Binding determinants of a minibinder for a DUF6265 family protein

The target was a DUF6265 family protein from the Bacteroidota/Chlorobiota group, or possibly one domain of it, and the starting design was a helical minibinder of 80 residues. All structures and outcomes described here were computed, and no affinity was measured.

Target sequence: MRKIILLCLMVFSTTKIFAQNSGNLTDIEFIAGHWQTNKDGSTIEAFWTEAEGDNMVGVVRMIKEDKATLYEMFAIEMTDSGLEVKVKHFKPGLIGLEAKDNYDHYTFLESSKGRAVFEKQGNDIRVLYEKRPGNKFAIAIGKPVNGEWKFEDFWVFTEMK

Starting design: QEEEEEAEEETDAELRELFALAKEFYANPGKVTDDQIARYKAARDRAQEAIDDGNLSDADKDVFRFIYNMFSDALEEAEQ

The binder rested on the target through helices 1 and 3. Along helix 1, Asp12 paired with target Lys91, Arg16 and Phe19 lay against Leu97, Lys23 bridged to Glu98 and Asp104, and Tyr26 packed on Lys143. Lys31, in the following loop, paired with target Asp124. From helix 3, Asp60 and Glu77 formed salt bridges with target Lys91 and Lys143 respectively, while Asp62 touched Thr69 and Phe66 touched Leu70.

1. R16Q replaced a helix 1 arginine that hydrogen-bonded to the backbone of target Gly96 and packed on Leu97. Predicted binding was about the same, and the starting design remained the current lead. Glutamine kept both contacts, suggesting that a long hydrogen-bond donor sufficed without a positive charge.

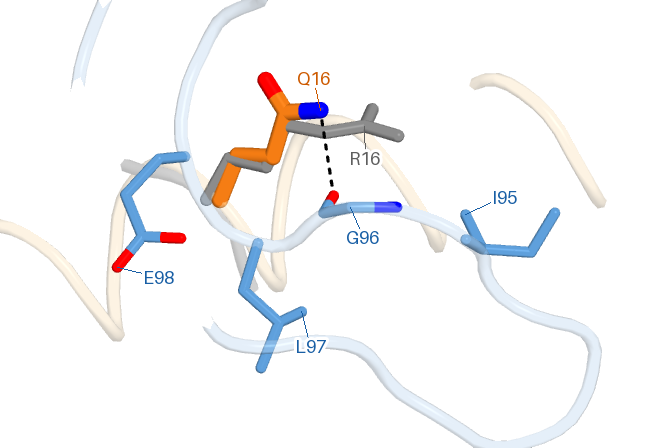
R16Q beside target Ile95, Gly96, Leu97 and Glu98, with the old side chain gray, the new one orange and target residues blue. Each close-up shows one of several predicted models, with close polar atoms joined by dashes; a bond that most other predictions lack is treated as absent in the text.

2. D12N, K23R and F66Y altered the binder's contacts with target Lys91 and Ile95, with Glu98 and Asp104, and with Leu70, respectively. The modelled interface deteriorated sharply, and the variant was discarded. It could not be placed reliably on the target. Neutralizing Asp12 may have cost a salt bridge, and arginine may have fitted differently from lysine, but the effects were not separated.

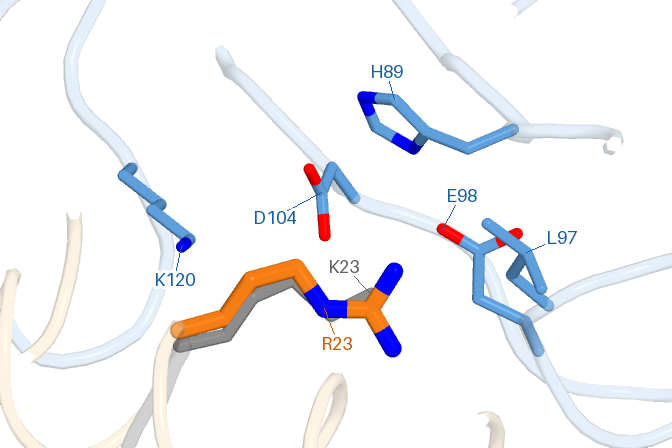
K23R laid onto the earlier design's pose, near target His89, Glu98 and Asp104.

3. L15R changed a helix 1 leucine that only grazed target Lys91 and Leu97. Predicted binding was weaker, so leucine stayed. No dependable pose emerged. A positive charge near Lys91 may have been unwelcome, or the leucine may have supported the binder's own helical packing.

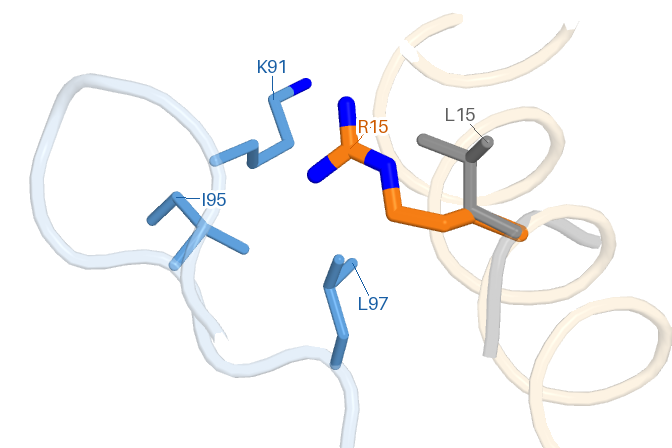
L15R laid onto the earlier design's pose, near target Lys91, Ile95 and Leu97.

4. F66Y, now alone, added a hydroxyl to the helix 3 ring that packed on target Leu70. The modelled interaction was essentially unchanged, and the replacement was not kept. Tyrosine reached Met62 as well as Leu70. Its tolerance here suggested that the loss in variant 2 involved D12N, K23R or both.

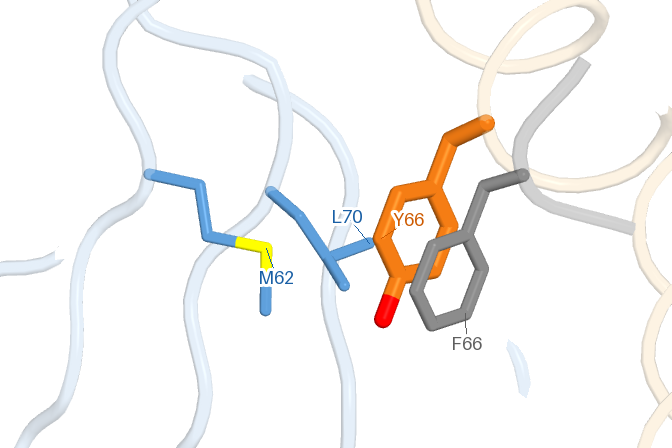
F66Y beside target Met62 and Leu70.

5. L15K, D62N and F66L changed the leucine near target Lys91, the aspartate on Thr69 and the ring on Leu70. This variant was expected to be a much weaker binder and was set aside. Its placement was uncertain. Lysine echoed the charge introduced in variant 3, although losing the aromatic ring could also have mattered.

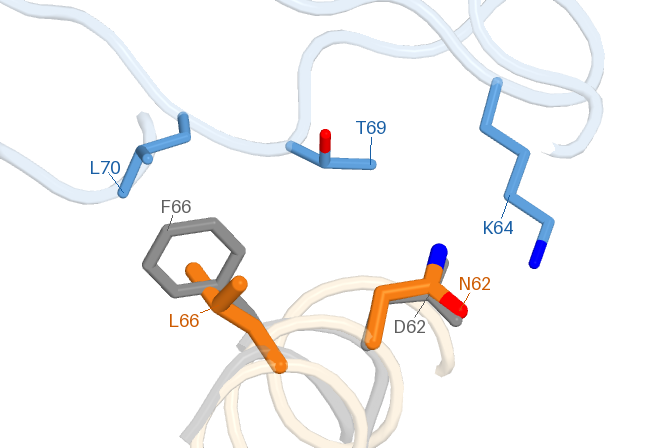
F66L and D62N laid onto the earlier design's pose, near target Lys64, Thr69 and Leu70.

6. F66W enlarged the ring resting on target Leu70. Predicted binding hardly moved, leaving the current lead in place. Tryptophan packed on Met62 and Leu70, and binder Ala59 gained a contact with target Pro92. The patch apparently accommodated a larger aromatic group without rewarding it.

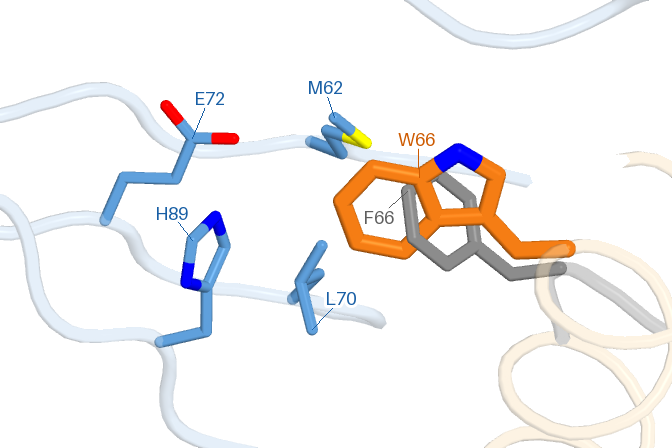
F66W among target Met62, Leu70, Glu72 and His89.

7. D12Q, F19G and A27E all lay in helix 1, where Asp12 met target Lys91 and Ile95, Phe19 packed on His89 and Leu97, and Ala27 brushed Asp124 and Ile125. The combination was predicted to destabilize the complex severely and was dropped. No reliable pose was found. Glycine removes a packing surface and favors helices poorly, making it a plausible but unisolated cause.

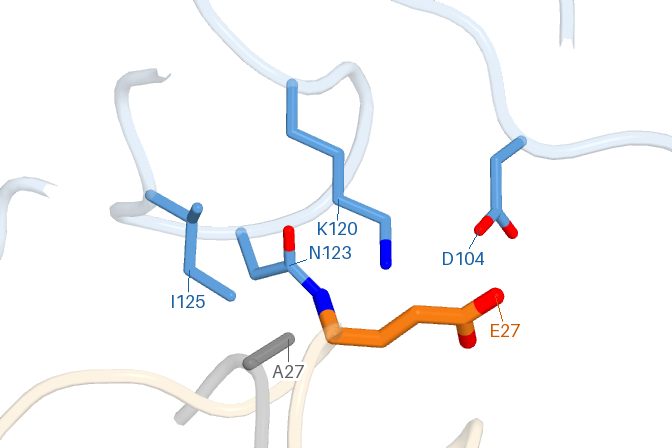
A27E near target Asp104, Lys120, Asn123 and Ile125.

8. A27D placed a short acidic side chain where alanine had scarcely reached target Asp124 and Ile125. Predicted binding was stronger, and this variant became the current lead. Asp27 packed on target Lys120 and Asn123 and formed a salt bridge with Lys120, while binder Val63 gained contact with Leu97. The new charge pair probably explained the gain.

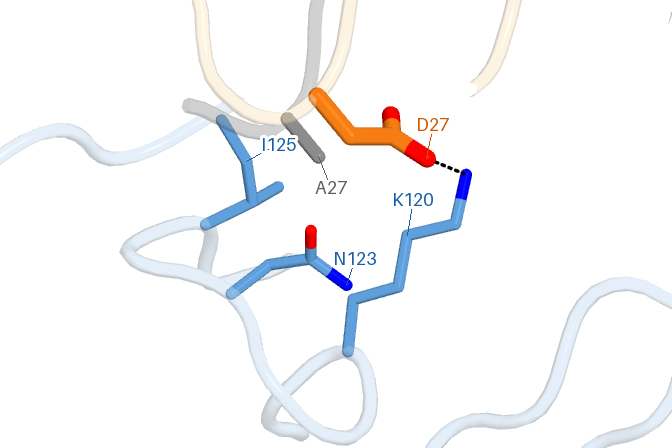
A27D beside target Lys120, Asn123 and Ile125.

9. L15E, F19N and K31R changed the leucine near target Lys91 and Leu97, the ring on His89, Leu97 and Glu98, and the lysine paired with Asp124. The modelled interaction became far weaker, and none was retained. The binder had no credible pose. Lost hydrophobic packing at positions 15 and 19 would fit the earlier variants, though no single replacement could be blamed.

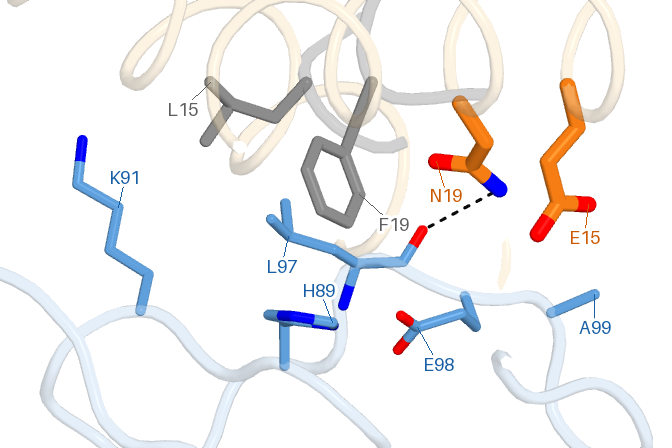
F19N and L15E near target His89, Lys91, Leu97, Glu98 and Ala99.

10. P29A replaced a proline in the loop after helix 1 that had no steady contact with the target. The replacement was predicted to stabilize the complex and was carried forward. Alanine made no steady contact either, so the contacts offered no explanation. A less constrained loop was one possibility.

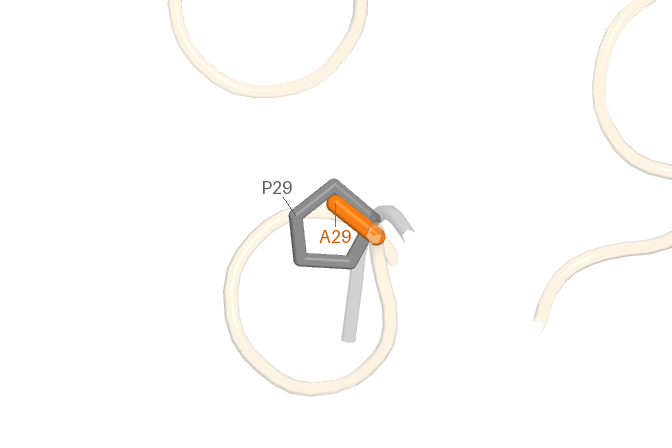
P29A, with no target residue close enough to be drawn.

11. F66Y was tried on the current lead, in which Phe66 now packed on both target Met62 and Leu70. The modelled interface improved, and tyrosine was adopted. It touched the same residues, so the contacts did not account for the gain. Comparison with variant 4 suggested that its value depended on the surrounding sequence.

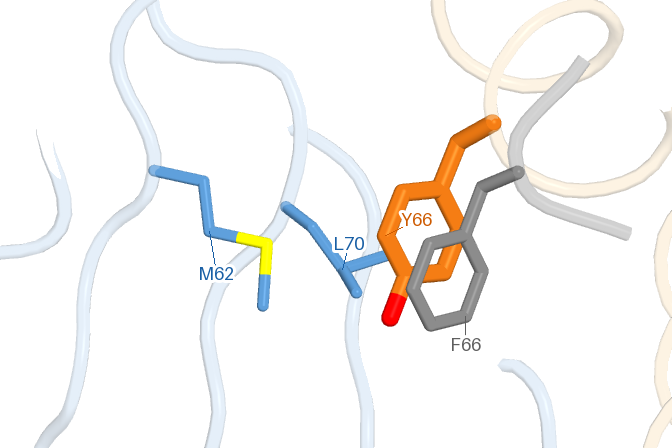
F66Y on the current lead, beside target Met62 and Leu70.

12. G30L, E49D and D62N changed a loop glycine and a helix 2 glutamate, neither in steady contact, and the aspartate on target Thr69. The variant was expected to be a stronger binder and became the current lead. Leu30 packed on target Lys143, whose long aliphatic stem can accept a nonpolar neighbor. Asp49 made no steady contact, and Asn62 only grazed Lys67 and Thr69. The added packing may have helped, but credit belonged to the set.

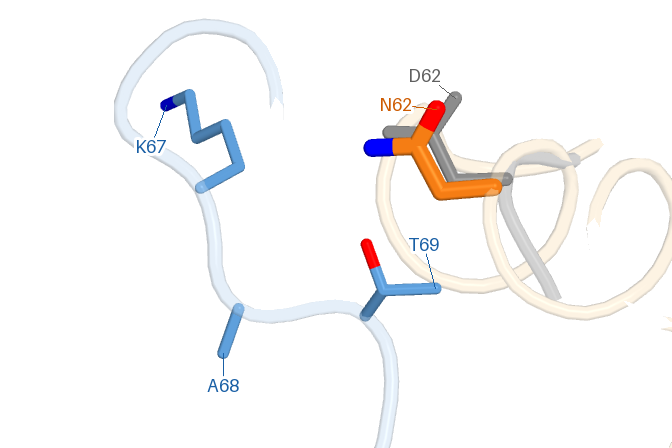
D62N near target Lys67, Ala68 and Thr69.

13. Y26F, D34P and A59V changed the tyrosine that had a backbone hydrogen bond with target Lys143, together with residues in helices 2 and 3 that lacked steady contacts. The modelled interaction grew stronger, and all three were kept. Phe26 preserved the hydrogen bond and packed on target Ile141, Val59 packed on Pro92, and Pro34 made no steady contact. Better nonpolar packing was a likely reason, though individual contributions were unknown.

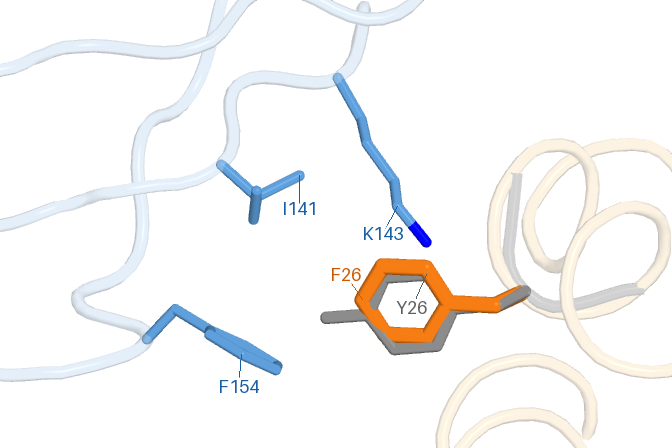
Y26F beside target Ile141, Lys143 and Phe154.

14. K23S shortened the helix 1 lysine that bridged to target Glu98 and Asp104. Predicted binding weakened, and lysine was retained. Serine made no steady contact, presumably because it had neither the reach nor the charge to engage this acidic pair.

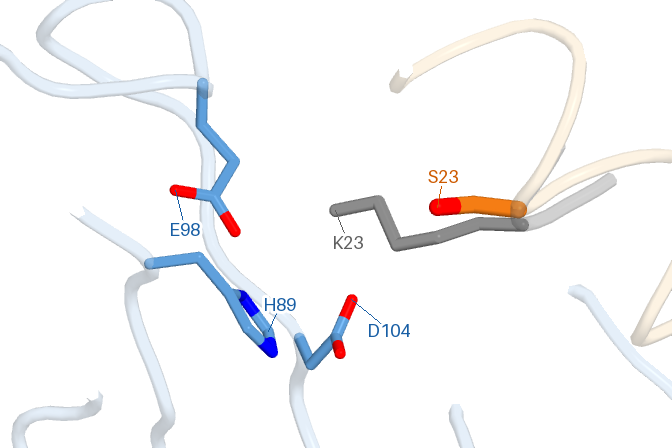
K23S near target His89, Glu98 and Asp104.

15. D45Q, L56V and N69G changed residues in helix 2, the following loop and helix 3, none in steady contact with the target. The modelled interface was about as good as before, and the current lead stood. The new residues also stayed out of contact, consistent with the lack of effect.

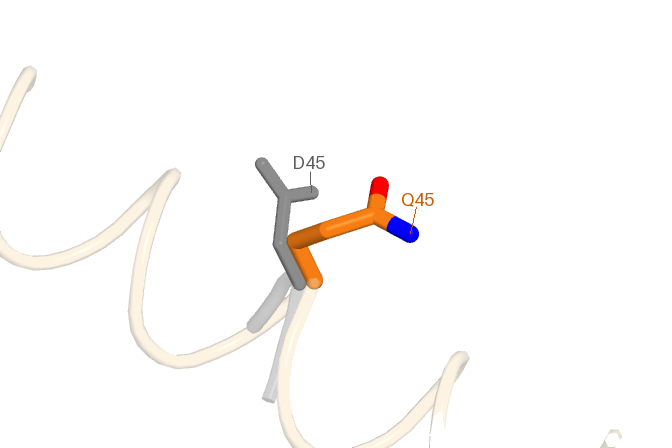
D45Q, with no target residue close enough to be drawn.

16. K23E, F26D and N62R replaced the lysine paired with target Glu98 and Asp104, the ring on Ile141, and the asparagine near Lys67 and Thr69. They were predicted to destabilize the complex greatly and were rejected. No trustworthy pose remained. Each could have contributed, by setting acid against acids, charge against a hydrophobic residue, or arginine near a lysine.

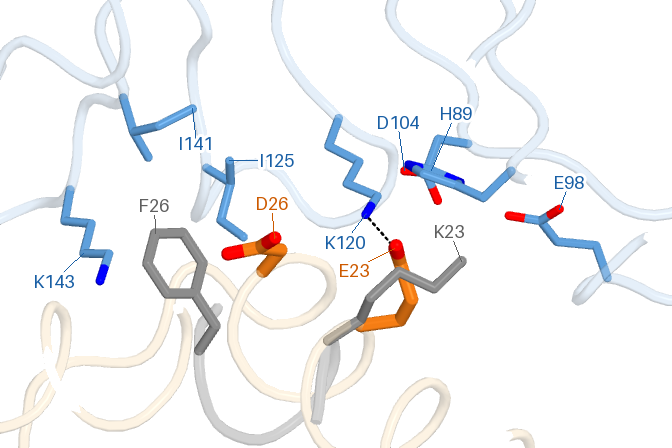
K23E and F26D laid onto the earlier design's pose, near target Glu98, Asp104, Ile141 and Lys143.

Variant 13 was the best design overall, combining Y26F, A27D, P29A, G30L, D34P, E49D, A59V, D62N and F66Y. Its interface was modelled with confidence, and its predicted binding was far stronger than that of the starting design.

Final design: QEEEEEAEEETDAELRELFALAKEFFDNALKVTPDQIARYKAARDRAQDAIDDGNLSDVDKNVFRYIYNMFSDALEEAEQ

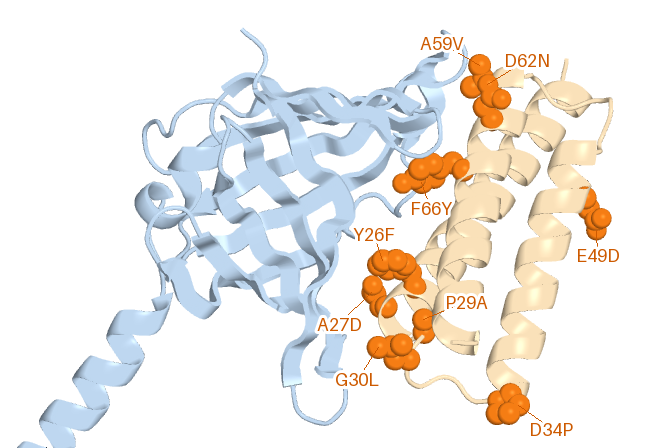
The final complex, with the target pale blue, the binder pale orange and side chains that differ from the start as orange spheres.

The predictions favored a binder that matched the target's charges locally. The clearest evidence supported a long, positive side chain at position 23, facing target Glu98 and Asp104, and aspartate at 27, which in the final model paired with Lys120 and hydrogen-bonded to Asn123. The final interface also paired binder Asp12 and Asp60 with target Lys91, Lys31 with Asp124, and Glu77 with Lys143, although none was tested alone. Binder Asp73 lay close to target Asp40, a possible repulsion that remained unexplored.

Among these charges, the models favored nonpolar packing: binder Phe19 on target His89 and Leu97, Phe26 on Ile141, Leu30 on Lys143, Val59 on Pro92, and an aromatic ring at 66, tyrosine in the best design, on Met62 and Leu70. Position 16 accepted either arginine or glutamine as a donor to the Gly96 backbone, and alanine was preferred to proline at 29. The predictions argued against shortening Lys23 to serine or putting arginine in place of Leu15. Less directly, from combined replacements, they discouraged other charges at 15, neutralizing Asp12, reversing the charge at 23, and removing the rings at 19 and 26.